An exposed β-strand presents backbone hydrogen-bonding groups that almost any extended chain could satisfy, so a binder faces the problem of pairing with them in one defined register while accommodating the side chains nearby. Here the strand belongs to a C-type lysozyme inhibitor domain-containing protein from Devosiaceae, and the binder is a 63-residue minibinder. All structures and binding effects are evaluated by computation, and none is measured.

Target sequence: MRHFHALPLAAAALLITTGLSHAQATTGASLSLTLESAGDIERRIVTYQCEDEQALSVQYVNAAPNFLAIVPVDGVNHVFATTISASGARYVSGPYEWWSHQGEGTLRDLMQDEDAEPLATCTEVSNTP

Starting binder sequence: PPVRGFVPADRELTPEELERIREEAERRAEEAPEDEISYIFYVLQRGPRGTRRLTIFQFTKAQ

Here is the predicted structure of the unmutated complex.
């Protein structure tokens, strides 16, 4: 038994297929984020020297109640947000963790086993603007 | 990656003013050297009743 006709779909079905976004290979991404604080907002850039001879610039934004660290992962800045920590300052972004304590910083991929090597193990370089 | 800009304002900016700043920041990010793939711009403004606002624009080129 066959259905003798389907009702014609409105032109909207064609618009759905033409509405698919085509990000071209050269198209970048952007982020806009606004924080408001009753107190002062502090922005610090801290440069680290890491064990694999890379330099890592981390930007800390303290805009209570929001505390962010902007950490490059493979040359792309990621926005990390603070999370609970017993010592030091611990920040997370997706699978990544940035932990800073007493002038040292460690970048980890939390999807890897606990005994995996960190992505970066770093020491703060003094007085970087 | 280096910070490309910081715009201090001693007043609250309108959404239109912020959009103009965002557009200029995007142009500067597009003009930056090809080996820099992520750019950050800050706008710090004085919010209502003495609060502070920090707007962060980040642009990332496709790799």
């Amino acid at each position: 038994m066959r259905h003798f006709h389907a009702l014609p779909l409105a032109a909207a079905a064609l618009l759905i297929t033409t509405g698919l976004s085509h990000a071209q290979a050269t198209t970048g991404a952007s982020l806009s984020l606004t924080l408001e604080s009753a107190g002062d907002i502090e922005r610090r850039i801290v440069t680290y020297q890491c064990e694999d001879e890379q330099a890592l610039s981390v930007q800390y934004v303290n805009a209570a109640p929001n505390f962010l660290a902007i950490v490059p992962v493979d040359g792309v800045n990621h926005v990390f947000a603070t999370t609970i920590s017993a010592s030091g300052a611990r920040y997370v972004s997706g699978p990544y963790e940035w932990w800073s304590h007493q002038g040292e910083g460690t970048l980890r991929d939390l999807m890897q086993d606990e005994d995996a090597e960190p992505l970066a193990t770093c020491t703060e370089v003094s007085n970087t603007p | 990656p280096p910070v490309r800009g910081f715009v201090p304002a001693d007043r609250e900016l309108t959404p239109e003013e912020l959009e103009r700043i965002r557009e200029e920041a995007e142009r500067r990010a597009e003009e930056a050297p090809e080996d820099e793939i992520s750019y950050i711009f800050y706008v710090l403004q004085r919010g209502p009743r003495g609060t502070r606002r920090l707007t962060i624009f980040q642009f990332t080129k496709a790799q």

In the starting design, the binder's third strand runs alongside the target strand, with binder R52, L54, I56, Q58 and T60 making backbone hydrogen bonds to target S37, L35, L33, L31 and A29, respectively. The binder's second strand meets target R43, Q59, I70, V76 and N77. Mutated positions always refer to the binder.

Trial 1 combines F to D at position 6 with L to F at position 54, and is predicted to leave the binder far less able to bind the target. Beforehand, F6 in the first strand only grazes target R43, while L54 rests against target I41 and V61. The variant has no reliable placement. A phenyl ring may be too bulky for the leucine's site, but its effect cannot be separated from that of the new aspartate.

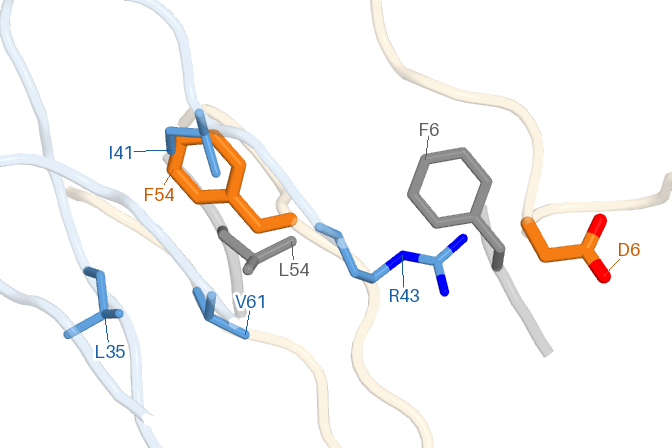
L to F at position 54 and F to D at position 6 are overlaid on the earlier pose, with old side chains gray, new ones orange, and target L35, I41, R43 and V61 blue. Throughout, dashed lines are the polar contacts of just the one model drawn; some don't hold up in repeat predictions, and the text doesn't count them.

Trial 2, Q to Y at position 45, is likely a large improvement in predicted binding. This second-strand glutamine has no persistent target contact, and the tyrosine only brushes target T34. Elsewhere, binder R52 gains a salt bridge to target D40, and binder T60 settles against target A29. The ring's own contact hardly explains the gain, which may be indirect. This variant becomes the running best.

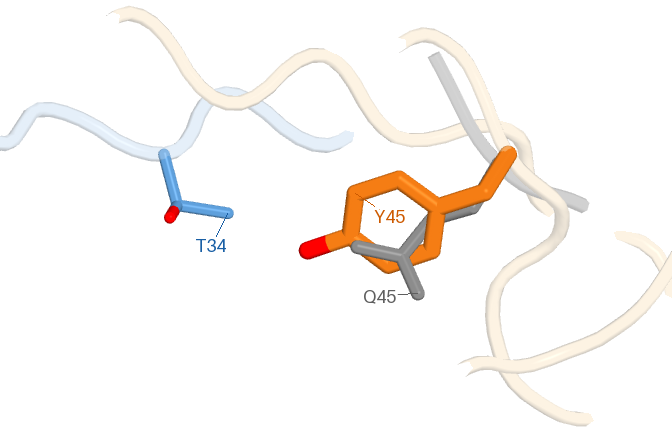
Q to Y at position 45 is shown near target T34, with the old binder overlaid on the new pose.

In trial 3, with Y to R at position 45 in place, the binder is expected to roughly match the running best. Arginine skims target T34 just as tyrosine does, suggesting that an aromatic ring is not essential here. Tyrosine is retained.

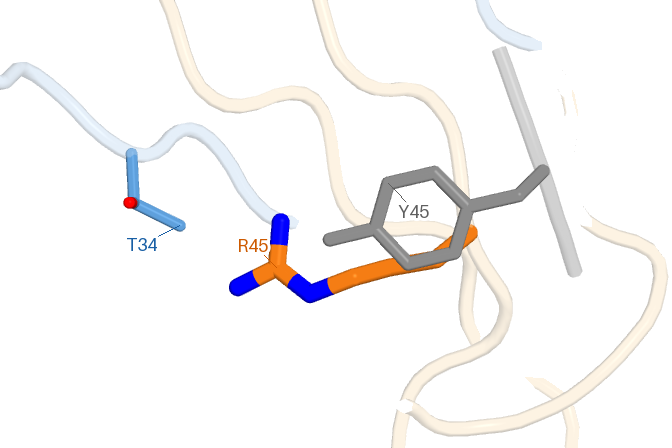
Y to R at position 45 is shown beside target T34.

Trial 4 pairs E to R at position 36 with L to V at position 54. Next to the running best, the variant is predicted to bind far worse. Binder E36 lies in a loop without lasting target contact, whereas L54 touches target I41 and V61, and no dependable pose emerges after the mutations. Valine may be too short to reach these partners, although the charge reversal could also be responsible.

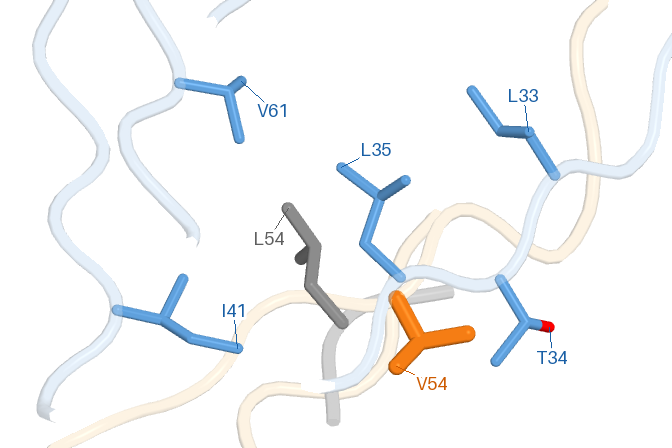
L to V at position 54 is overlaid on the earlier pose, near target L33, T34, L35, I41 and V61.

In trial 5, the mutant with E to Y at position 36 should, by prediction, bind far less avidly than the running best. The glutamate has no stable partner on the target, yet the tyrosine variant cannot be placed with confidence. The contacts do not explain this loss.

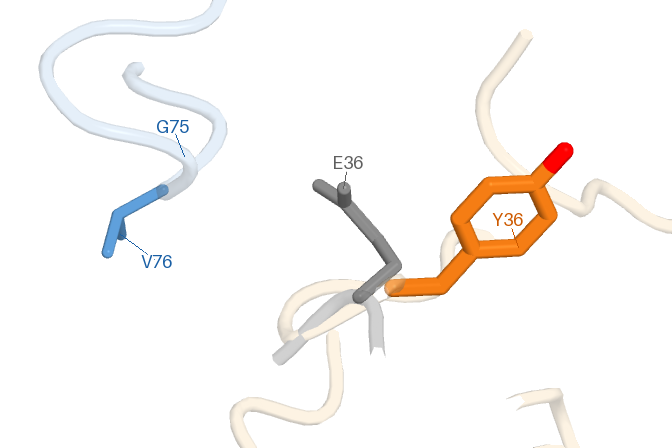
E to Y at position 36 is shown with target G75 and V76.

Trial 6, E to F at position 16, is predicted to leave the binder about as able to bind as before. Neither residue at this helix position engages the target consistently, which may be why so large a chemical change is tolerated. The mutation is not carried forward.

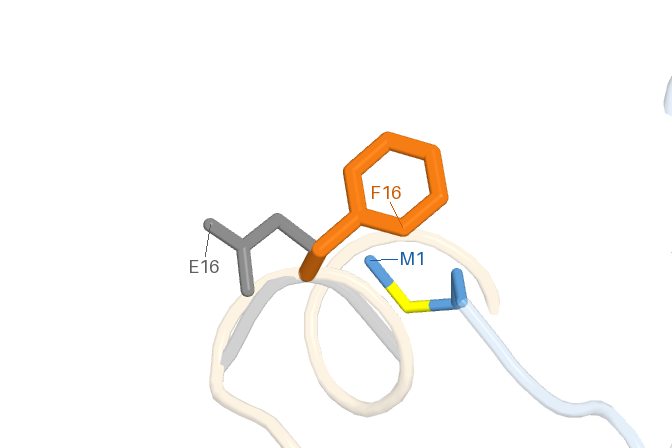
E to F at position 16 is shown with target M1, with the old binder overlaid on the new pose.

Trial 7, I to K at position 56, is likely a large setback for modelled binding. Binder I56 pairs through its backbone with target L33, and in the starting design it also touches target I70. With lysine, no credible complex forms, plausibly because a charge is costly to bury among such nonpolar neighbours.

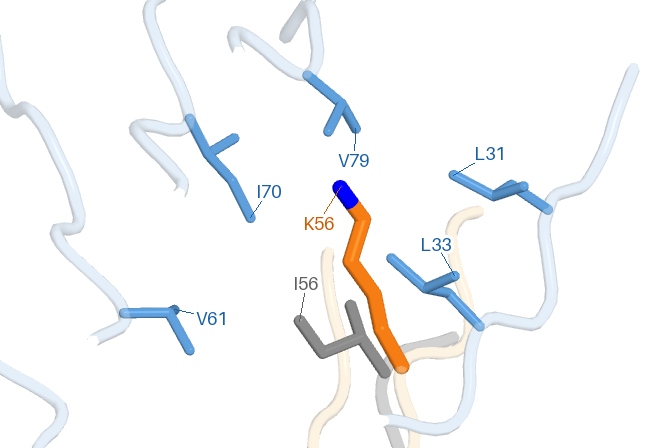
I to K at position 56 is overlaid on the earlier pose, among target L31, L33, V61, I70 and V79.

In trial 8, with R to F at position 52 in place, the binder is expected to fall far short of the running best. The arginine pairs with the backbone of target S37, lies against D40 and I41, and forms a salt bridge with D40. The variant's placement is uncertain. Phenylalanine cannot supply that charge pairing, a probable contributor to the loss.

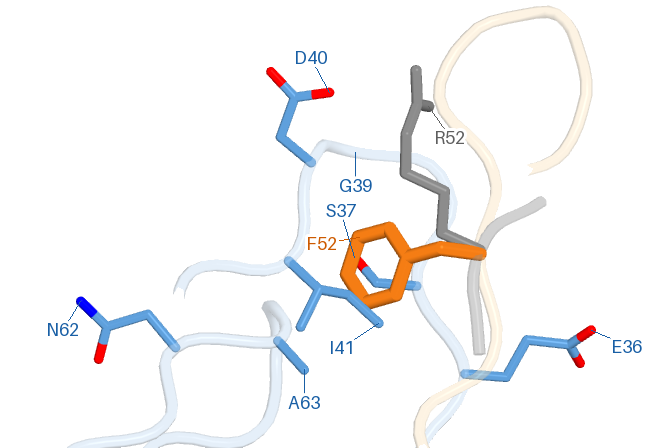
R to F at position 52 is overlaid on the earlier pose, near target E36, S37, D40 and I41.

Trial 9 combines I to K at position 40 with I to T at position 56. Against the running best, its computed binding is far worse. Binder I40, in the second strand, contacts target I70 and N77, while I56 pairs with target L33. The variant finds no reliable pose. Both mutations add polarity to a largely hydrophobic region, and either could account for the result.

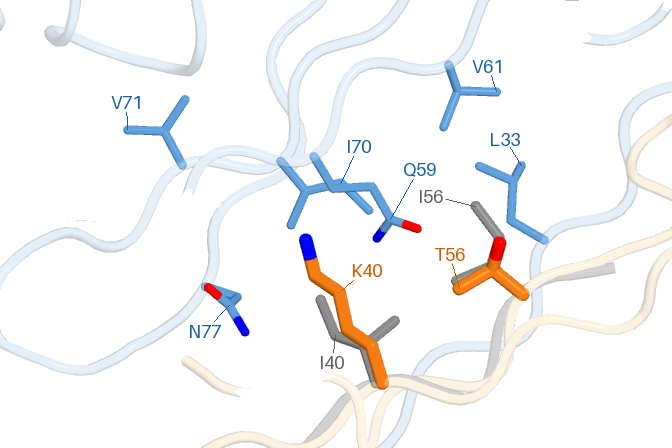
I to K at position 40 and I to T at position 56 are overlaid on the earlier pose, near target L33, V61, I70 and N77.

In trial 10, the mutant with K to Y at position 61 is expected to bind much less avidly than the running best. The lysine, at the end of the third strand, makes only glancing contact with target T27 and G28. The variant has no well-defined placement, which such light contacts do not explain.

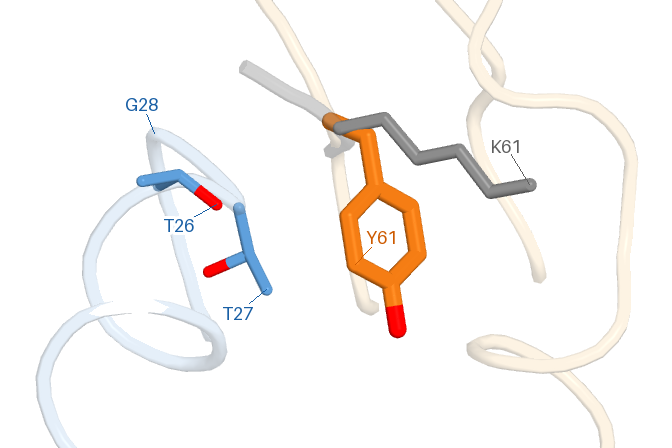
K to Y at position 61 is shown beside target T26, T27 and G28.

Trial 11 joins L to Q at position 54 with A to T at position 62, and is predicted to leave the binder far less able to bind. Binder L54 sits on target I41 and V61, while loop residue A62 only skims target T26, T27 and G28. The variant cannot be positioned reliably. A polar amide may suit the leucine's site poorly, but this trial does not isolate it.

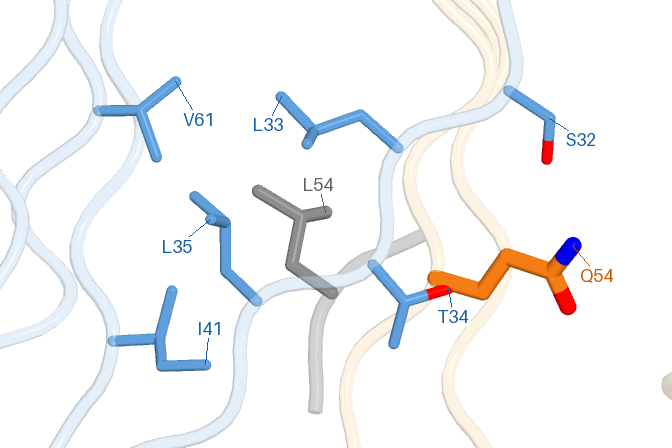
L to Q at position 54 is overlaid on the earlier pose, near target L33, L35, I41 and V61.

Trial 12, Q to M at position 58, is a predicted improvement. Methionine keeps the backbone bond to target L31 and the contacts with L31 and N77, gives up glutamine's hydrogen bond to the N77 backbone, and reaches target V79. A flexible nonpolar chain seems to fit here better than an amide. Binder F59 also gains contact with target T27, while binder T60 loses its packing against target A29. This variant becomes the running best.

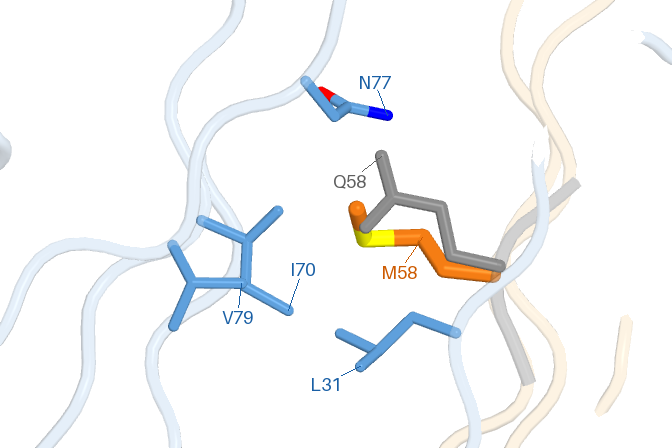
Q to M at position 58 is shown among target L31, I70, N77 and V79.

In trial 13, with L to Q at position 54 as the only mutation, the modelled binder appears to underperform the running best by a wide margin. Glutamine keeps the backbone bond to target L35 and contact with I41, but loses V61. The pose shifts: binder I56 now touches target V61, while binder I37, I40 and L44 part from target G75, N77 and I41, respectively. Backbone pairing therefore seems insufficient without a suitable nonpolar side chain.

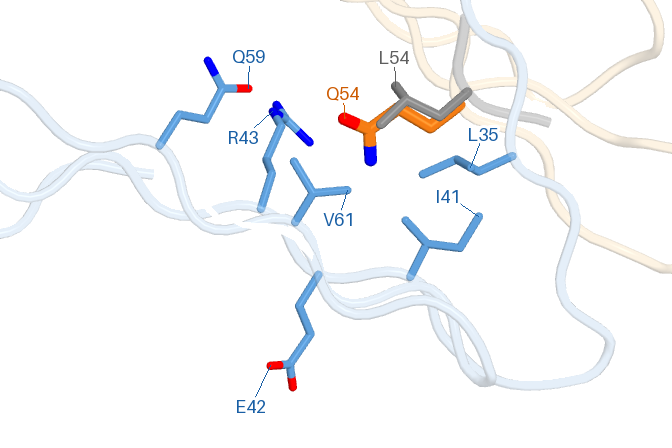
L to Q at position 54 is shown near target L35, I41, R43 and V61.

Trial 14 combines P to R at position 1 with L to I at position 54. Next to the running best, the variant is predicted to bind worse. Position 1 has no persistent target contact in either form. Isoleucine keeps the leucine's contacts and adds packing against target L35 and R43, but the pose moves. Binder T51 trades its hydrogen bond to target E36 for bonds to D40 and I41, and binder S38 and L44 lose packing against target N77 and I41. The β-branched shape may fit less well, although the two mutations are not separated.

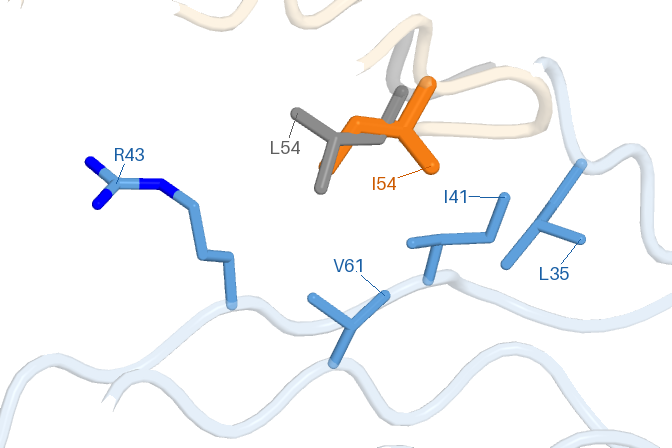
L to I at position 54 is shown with target L35, I41, R43 and V61, with the old binder overlaid on the new pose.

In trial 15, the mutant with I to Y at position 40 should, as modelled, bind less avidly than the running best. Tyrosine keeps contact with target N77 and gains a hydrogen bond to Q59, but leaves I70. Among other changes, binder M58 picks up target I70, while binder S38 and M58 lose packing against target N77. The new polar bond apparently does not repay this rearrangement.

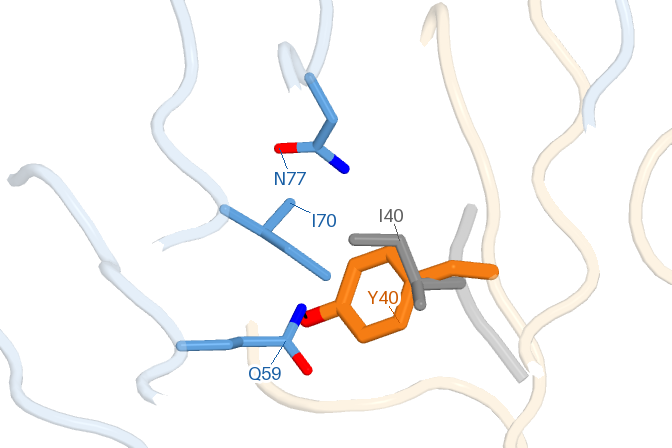
I to Y at position 40 is shown beside target Q59, I70 and N77.

Trial 16 pairs V to A at position 3 with A to V at position 9, and is predicted to leave the binder better able to bind. Both positions lie in loops. Binder V3 has no lasting target contact, whereas A3 nestles against target I45 and Q59, and binder I56 regains target I70. Position 9 makes no steady contact either way. The smaller residue may let its loop approach more closely, but neither mutation is tested alone. Both are kept.

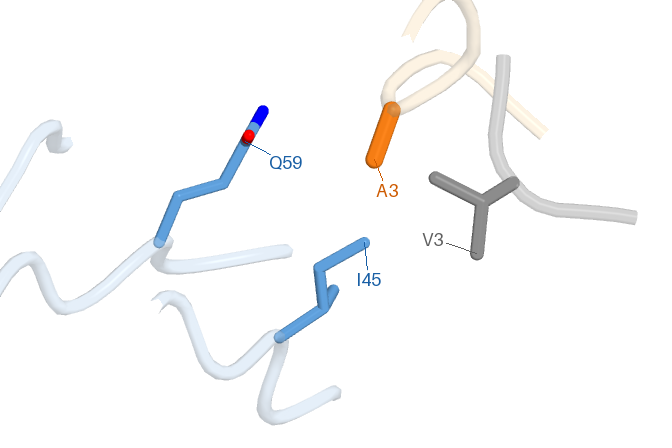
V to A at position 3 is shown near target I45 and Q59, with the old binder overlaid on the new pose.

The best design overall carries V to A at position 3, A to V at position 9, Q to Y at position 45 and Q to M at position 58. It is predicted to bind far better than the starting design, through a confidently modelled interface.

Final binder sequence: PPARGFVPVDRELTPEELERIREEAERRAEEAPEDEISYIFYVLYRGPRGTRRLTIFMFTKAQ

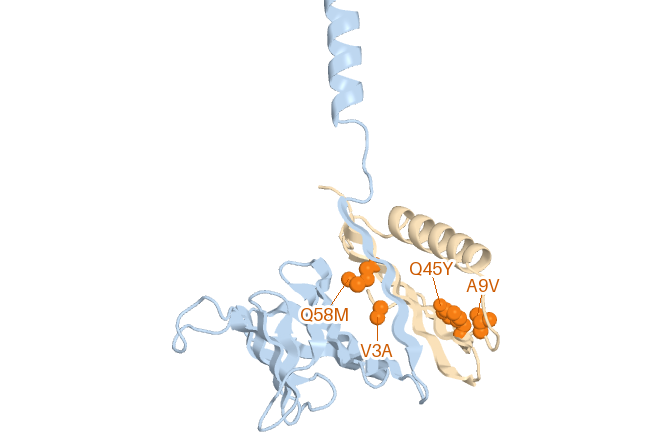
The whole final complex is shown with the target pale blue, the binder pale orange, and side chains that differ from the start as orange spheres.

For this target, the predictions favor a binder strand paired through positions 52, 54, 56, 58 and 60, with nonpolar side chains along its middle: leucine at 54 against target I41 and V61, isoleucine at 56 against I70, and methionine at 58 against L31, I70 and V79. They also favor isoleucine at 40 beside target I70 and arginine at 52 opposite target D40. Tyrosine or arginine is preferred to glutamine at 45, and alanine at 3 is favored together with valine at 9. They disfavor glutamine at 54, lysine at 56 and the aromatic replacements tried at 40 and 52, and every variant lacking binder L54 fares worse. Tyrosine at 36 or 61 is also disfavored, so a position with little target contact is not necessarily free to change.